User: The target is a DUF2249 domain-containing protein, possibly a single domain of it, and the binder is an antibody Fv.

Target sequence: MSNEGKIVELDLRQMPPFERHDKIFEIWESLKPGEAIRIINDHNPKPLHYQFDVEQKGKYEWIDEQSGPKDWIAKIKRI

Starting Fv: VH: QVQLVQSGAEVKKPGASVKVSCKASGYNFIVYYYHWVRQAPGQGLEWMGYIDHNFSTTKYNEKFKGKATMTSDTSASTAYMELSSLRSDDTAVYYCARRRASKRSLDYWGQGTTVTVSS VL: DIVMTQSPSTLSASVGDRVTITCKASQSVGKFFAWYQQKPGKAPKLLISDASRLQSGVPSRFSGSGSGTEFTLTISSLQPDDFATYFCQQNRSYPYTFGQGTKLEIK

Folding the sequences together gives this model.
Amino acid sequence: MSNEGKIVELDLRQMPPFERHDKIFEIWESLKPGEAIRIINDHNPKPLHYQFDVEQKGKYEWIDEQSGPKDWIAKIKRI
Amino acid sequence: QVQLVQSGAEVKKPGASVKVSCKASGYNFIVYYYHWVRQAPGQGLEWMGYIDHNFSTTKYNEKFKGKATMTSDTSASTAYMELSSLRSDDTAVYYCARRRASKRSLDYWGQGTTVTVSS
Amino acid sequence: DIVMTQSPSTLSASVGDRVTITCKASQSVGKFFAWYQQKPGKAPKLLISDASRLQSGVPSRFSGSGSGTEFTLTISSLQPDDFATYFCQQNRSYPYTFGQGTKLEIK
Repeated sequence: MSNEGKIVELDLRQMPPFERHDKIFEIWESLKPGEAIRIINDHNPKPLHYQFDVEQKGKYEWIDEQSGPKDWIAKIKRI
Repeated sequence: QVQLVQSGAEVKKPGASVKVSCKASGYNFIVYYYHWVRQAPGQGLEWMGYIDHNFSTTKYNEKFKGKATMTSDTSASTAYMELSSLRSDDTAVYYCARRRASKRSLDYWGQGTTVTVSS
Repeated sequence: DIVMTQSPSTLSASVGDRVTITCKASQSVGKFFAWYQQKPGKAPKLLISDASRLQSGVPSRFSGSGSGTEFTLTISSLQPDDFATYFCQQNRSYPYTFGQGTKLEIK
């Protein structure tokens, strides 16, 4: 695992639902290629993954670091 | 071609309800947030709230909680806003507008729906 | 709520003039800020997003600048099509809020 790129960690579980995706994309838009956001979520982030596939196709790499059953952790790297 | 087509003008009496539709075409409906903005006669723009079907979230401007209910029908590519217990000061043009989840500016607007509430 | 205050409320100008409209936020909104144009009887049209990013199809005579609490829309050489009402908007925090509008009139 490379430690050279910045990783911004965001714990979504303590945020109101209507703020979660705004914050994720705010951080995402600030990242340079090679940097990543790591999200910690209380449910499967399938809708978010779909949104990245539609809006950011070819510009991201999605790595599931933990897939439930209680917490989901994903690292989304900017390419 | 991107289109947001709203339902036609409505004239209502105080106490009635109205449901405004906003039908999308020319793009993938479910990946956009749908915002509602009102403009009273001769006045500025006032943000009412949004609905996002893909993430199943809504956020209302507190001023319109209990007044407005925002819903959507993905099979019809249509967003809706219902206004209840209408009063004369609800007379306005109501716009739907969209934004991408990753952007916050409203990049395309429906033509507006005039709702007139007269006693 | 974040209050957006536009100045001037009304501006009279001639074709070819350089026009500047300002908008002040009651607290910092960073670059989460947009400008819209609205002509009578029409829906608003997005001109500038992220304080300074010109939307596709908007003439290059429009420009936006600023961050934090003070923002400026500039039209470098006014055209007949530019006579309209202009609204600023913050989109940093819910509820999103608009300025009261600036009506740009032909002199």

What is the site like?

Model: It is mostly helical, combining the target's nonpolar and aromatic P17, F18, F25, P47, L48, Y50 and V54 with polar H21, Q51 and Q56 and acidic D22, E26, E29 and E55. Numbering is sequential along each chain, with no antibody scheme. All structures and binding outcomes here come from prediction, not measurement.

User: Consider light-chain R92->E, where the arginine forms a salt bridge with target E26. Does it raise, lower, or preserve binding?

Model: It lowers predicted binding. The glutamate finds no stable partner, and probably replaces attraction to target E26 with repulsion. The starting design remains the parent.

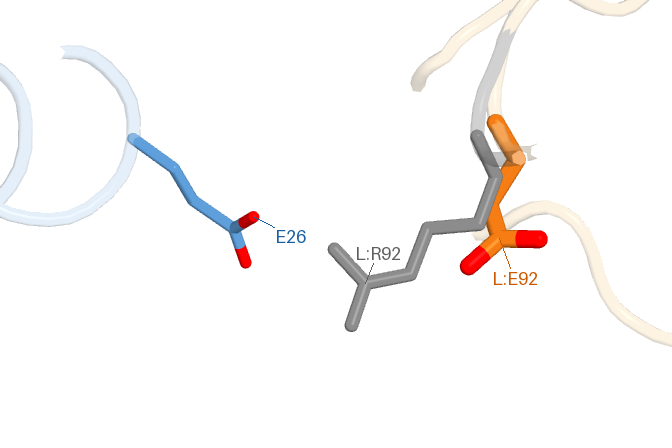
Light-chain R92->E beside target E26, with the old side chain gray, the new one orange and target residues blue. Throughout, dashed lines are the polar contacts of just the one model drawn; only those that persist from model to model count as bonds in the text.

User: Heavy-chain R100 in CDR-H3 rests against target E55. Does R100->P cost us anything?

Model: Yes, some predicted binding is lost. Proline only grazes target E55, and the bridge from light-chain R92 to target E26 disappears. Its constrained backbone may shift the loop.

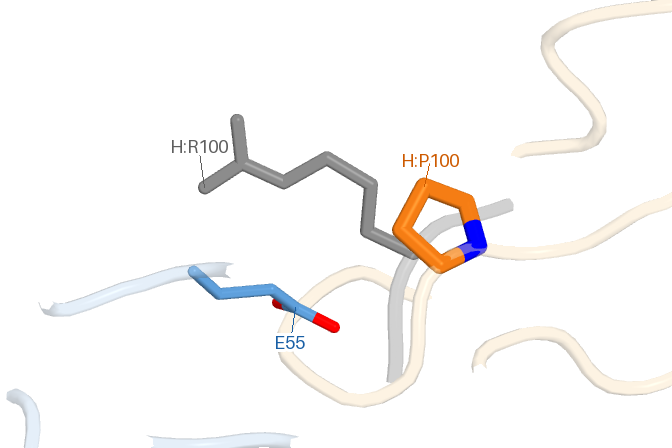
Heavy-chain R100->P with target E55.

User: Light-chain F32 lies against target E26. Is binding enhanced by F32->H?

Model: No, it is predicted to diminish. Histidine hardly reaches target E26, suggesting that the smaller, more polar ring covers that side chain less well.

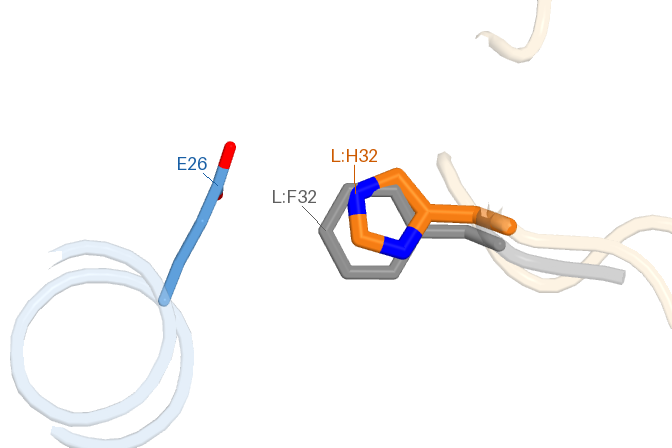
Light-chain F32->H with target E26.

User: Consider heavy-chain F55->N, whose original ring contacts target H21, P47, L48 and Q51. Does binding rise, fall, or hold?

Model: It roughly holds in the prediction, and the parent stays. Asparagine only brushes target P17, H21 and H43, so the contacts do not explain why losing the ring is tolerated.

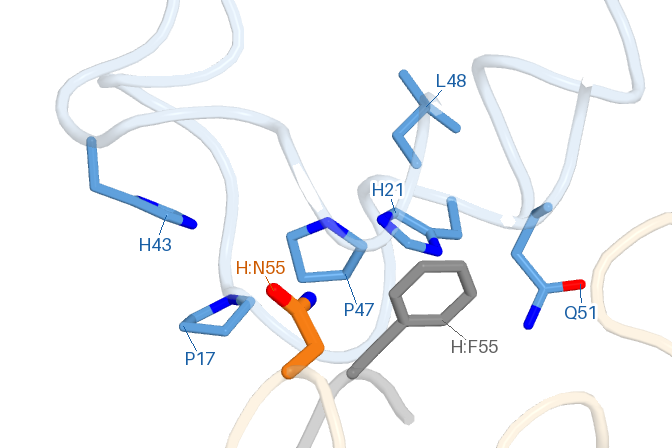
Heavy-chain F55->N with target P17, H21, H43, P47, L48 and Q51.

User: Heavy-chain K59 leans on target F18. Does K59->E cost any binding?

Model: Yes, the predicted loss is large, and the candidate cannot be placed reliably on the target. Glutamate may cover the ring less well than lysine's long hydrocarbon stem, and it adds negative charge toward an acidic site.

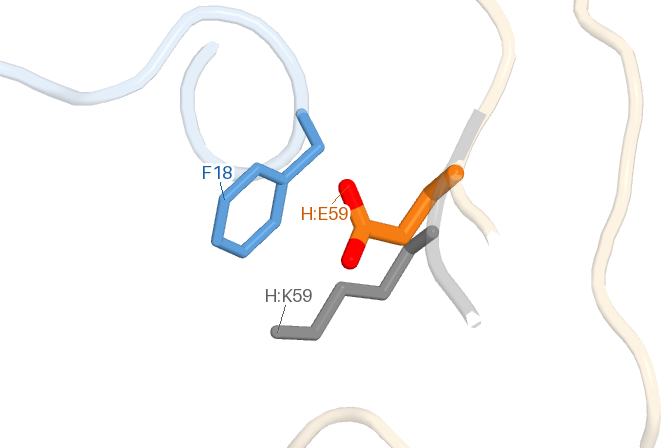
Heavy-chain K59->E with target F18.

User: Heavy-chain S102 touches target F25 and hydrogen-bonds to target E55. Does S102->D enhance binding?

Model: No, predicted binding is greatly diminished, with no dependable bound arrangement. A likely cause is the replacement of a hydrogen-bond donor by a negative charge beside target E55.

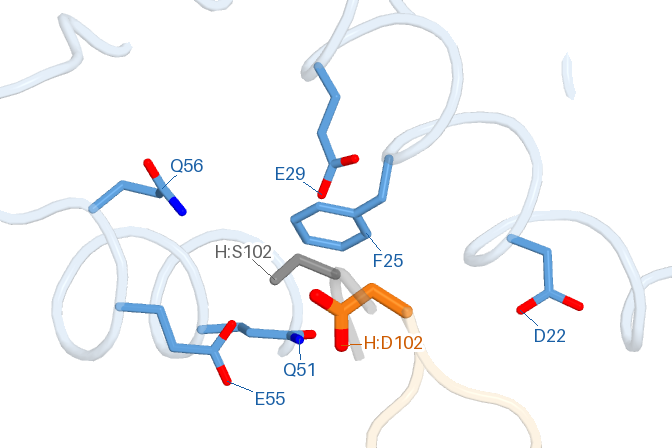
Heavy-chain S102->D with target D22, F25, E29, Q51, E55 and Q56.

User: Consider heavy-chain N54->M in CDR-H2, where asparagine hydrogen-bonds to target Q51. Does it raise, lower, or preserve binding?

Model: It raises predicted binding, and this candidate becomes the parent. Methionine settles against target P47 and Y50, a nonpolar contact that plausibly outweighs the lost hydrogen bond. Elsewhere, heavy-chain R104 gains a hydrogen bond to the backbone of target D22, while heavy-chain I30 loses contact with target Y50.

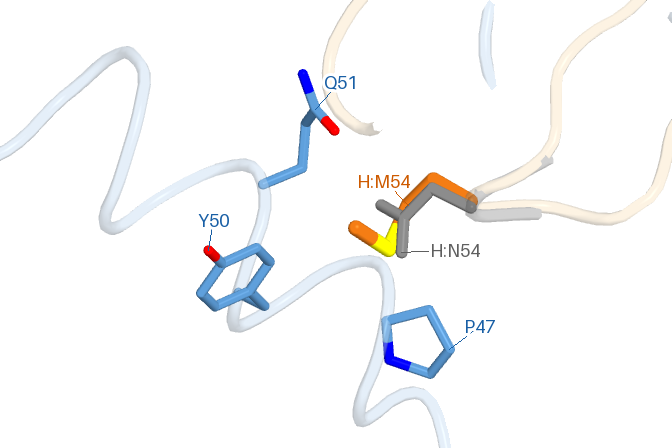
Heavy-chain N54->M with target P47, Y50 and Q51.

User: Heavy-chain H53 has no consistent target contact. Does H53->Q cost us anything?

Model: No cost; computed binding is about level. Glutamine also makes no lasting contact, which probably explains the indifference. The mutation is not carried forward.

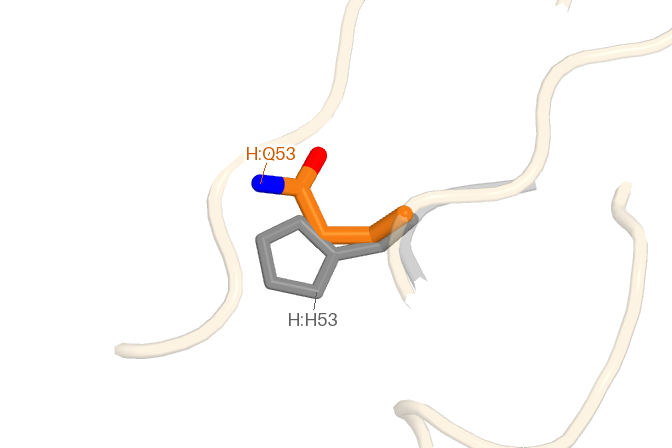
Heavy-chain H53->Q, with no target residue near enough to draw.

User: Is binding enhanced by heavy-chain R100->G, which removes the side chain lying against target E55?

Model: No, it drops sharply in the prediction. Glycine scarcely meets target E55. Heavy-chain Y33 and M54 gain contacts with target H21 and Q51, respectively, but heavy-chain T57 leaves target F18, heavy-chain K103 loses a salt bridge to target E29, and heavy-chain R104 loses its bond to target D22. Together with the proline result, this suggests that arginine supports the loop's shape as well as its own contact.

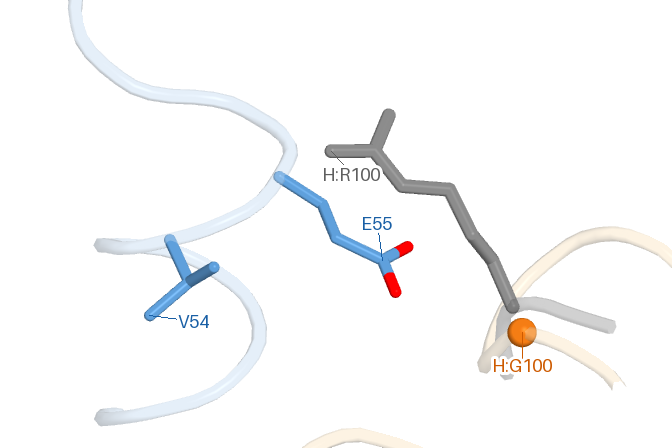
Heavy-chain R100->G with target V54 and E55.

User: Consider heavy-chain A101->D. The alanine nestles against target F25 and Q51, and its backbone hydrogen-bonds to target E55. Which way does binding go?

Model: Predicted binding falls steeply, and no trustworthy pose emerges. Aspartate is probably too large and too charged for a spot between an aromatic ring and an acid.

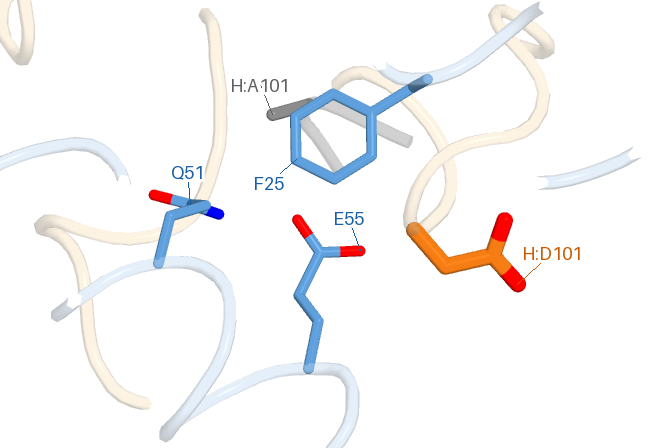
Heavy-chain A101->D laid onto the parent's pose, with target F25, Q51 and E55.

User: Does heavy-chain F55->L cost us anything, given the ring's contacts with target H21, P47, L48 and Q51?

Model: Yes, modelled binding weakens. Leucine keeps only target H21 and P47, and heavy-chain T57 loses target F18. Reduced packing may contribute, though it cannot be the whole explanation, since asparagine is tolerated here in the starting design.

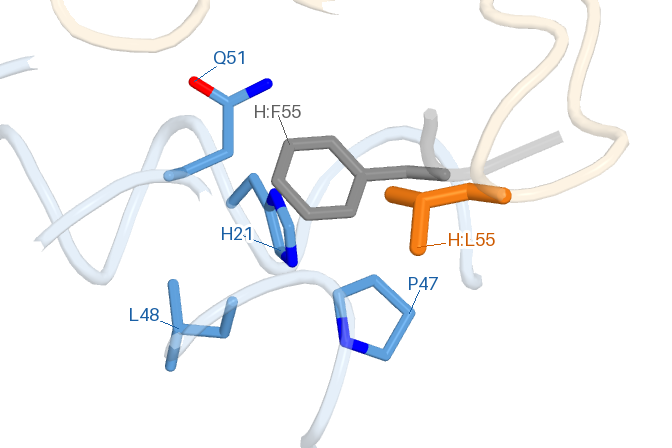
Heavy-chain F55->L with target H21, P47, L48 and Q51.

User: Heavy-chain T57 sits against target P17 and F18 in the parent. Is binding enhanced by T57->W?

Model: No, it is expected to diminish. Tryptophan retains only target P17, heavy-chain F55 loses target L48 and Q51, and heavy-chain R104 loses its bond to target D22. The bulky ring seems to disturb the surrounding fit.

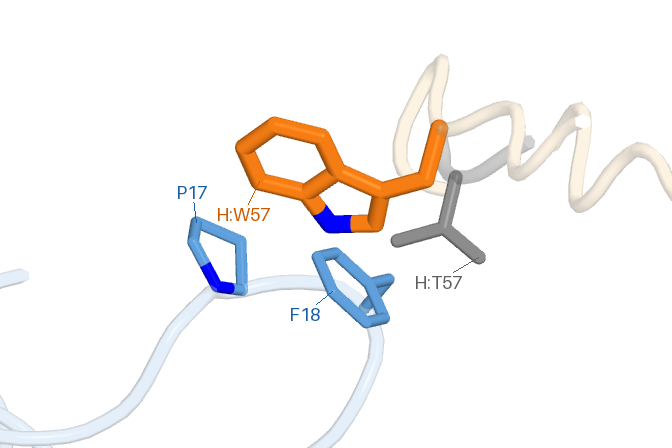
Heavy-chain T57->W with target P17 and F18.

User: Consider heavy-chain D52->N, at a position with no stable target contact. Does it raise, lower, or preserve binding?

Model: It raises predicted binding, and joins heavy-chain N54->M in the new parent. The contacts do not explain the gain: asparagine has no steady partner on the target either, and heavy-chain R104 loses its bond to target D22. Removing a negative charge may ease longer-range repulsion from the acidic site.

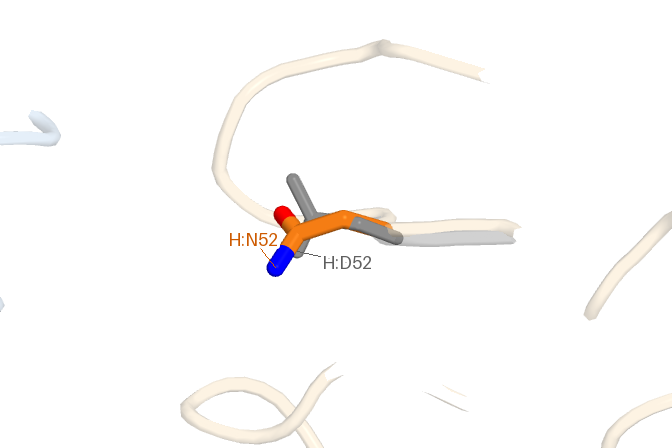
Heavy-chain D52->N, with no target residue near enough to draw.

User: Heavy-chain R104 forms a salt bridge with target E26. Does R104->H cost any binding?

Model: Yes, a great deal is predicted to be lost. Histidine makes no persistent contact, and the bridge from heavy-chain K103 to target E29 also goes. A shorter, mostly neutral side chain probably lacks the reach and charge needed here.

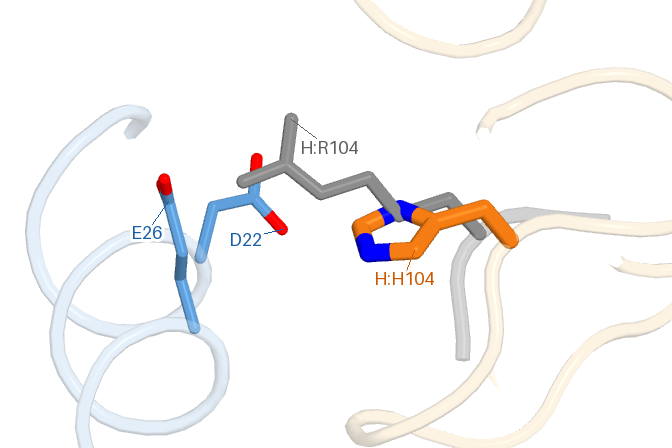
Heavy-chain R104->H with target D22 and E26.

User: In this parent, heavy-chain F55 contacts target H21, P47 and Q51. Is binding enhanced by F55->L here?

Model: No, predicted binding is again diminished. Leucine holds target H21 and P47, and heavy-chain M54 picks up target Q51. However, heavy-chain V31 loses its backbone hydrogen bond to target Q51, and heavy-chain T57 and R100 lose target F18 and E55, respectively. Leucine's branched shape may unsettle the wider interface.

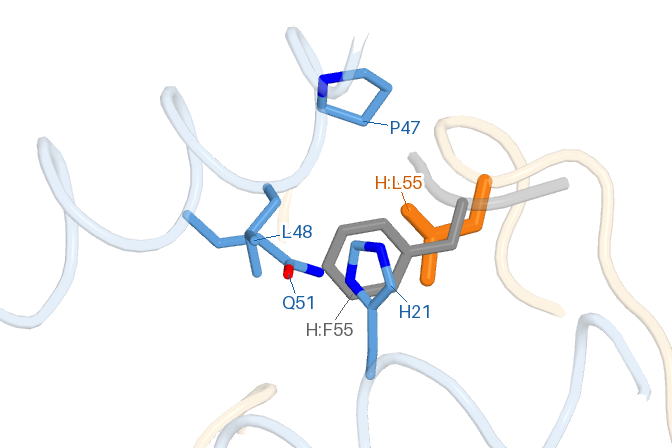
Heavy-chain F55->L with target H21, P47, L48 and Q51.

User: Which design comes out best overall?

Model: The one carrying heavy-chain N54->M + D52->N. Its predicted binding is far better than the starting design's, and its interface is modelled with confidence.

Final Fv: VH: QVQLVQSGAEVKKPGASVKVSCKASGYNFIVYYYHWVRQAPGQGLEWMGYINHMFSTTKYNEKFKGKATMTSDTSASTAYMELSSLRSDDTAVYYCARRRASKRSLDYWGQGTTVTVSS VL: DIVMTQSPSTLSASVGDRVTITCKASQSVGKFFAWYQQKPGKAPKLLISDASRLQSGVPSRFSGSGSGTEFTLTISSLQPDDFATYFCQQNRSYPYTFGQGTKLEIK

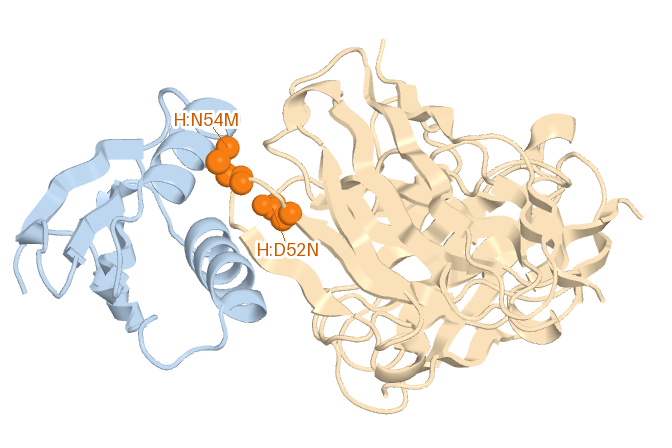
The final complex, target pale blue and binder pale orange, with heavy-chain N52 and M54 as orange spheres.

User: What does this target want from a binder?

Model: The predictions favor long, positive side chains facing its acids: heavy-chain R104 and light-chain R92 at target E26, and heavy-chain R100 along target E55. Heavy-chain R99 and K103 also bridge to target D22 and E29, though no candidate tests them.

They also favor well-fitted packing: heavy-chain M54 on target P47 and Y50, heavy-chain T57 and K59 around target F18, and light-chain F32 over target E26. Beside target F25 and E55, the small, uncharged heavy-chain A101 and S102 fare far better than aspartate. At heavy-chain 55, phenylalanine beats leucine, although asparagine matches it in the starting design. Neutral asparagine is preferred to aspartate at heavy-chain 52, even without direct contact.

The predictions argue against adding acids at the interface, putting proline or glycine at heavy-chain 100, crowding heavy-chain 57 with tryptophan, or using histidine at heavy-chain 104 or light-chain 32.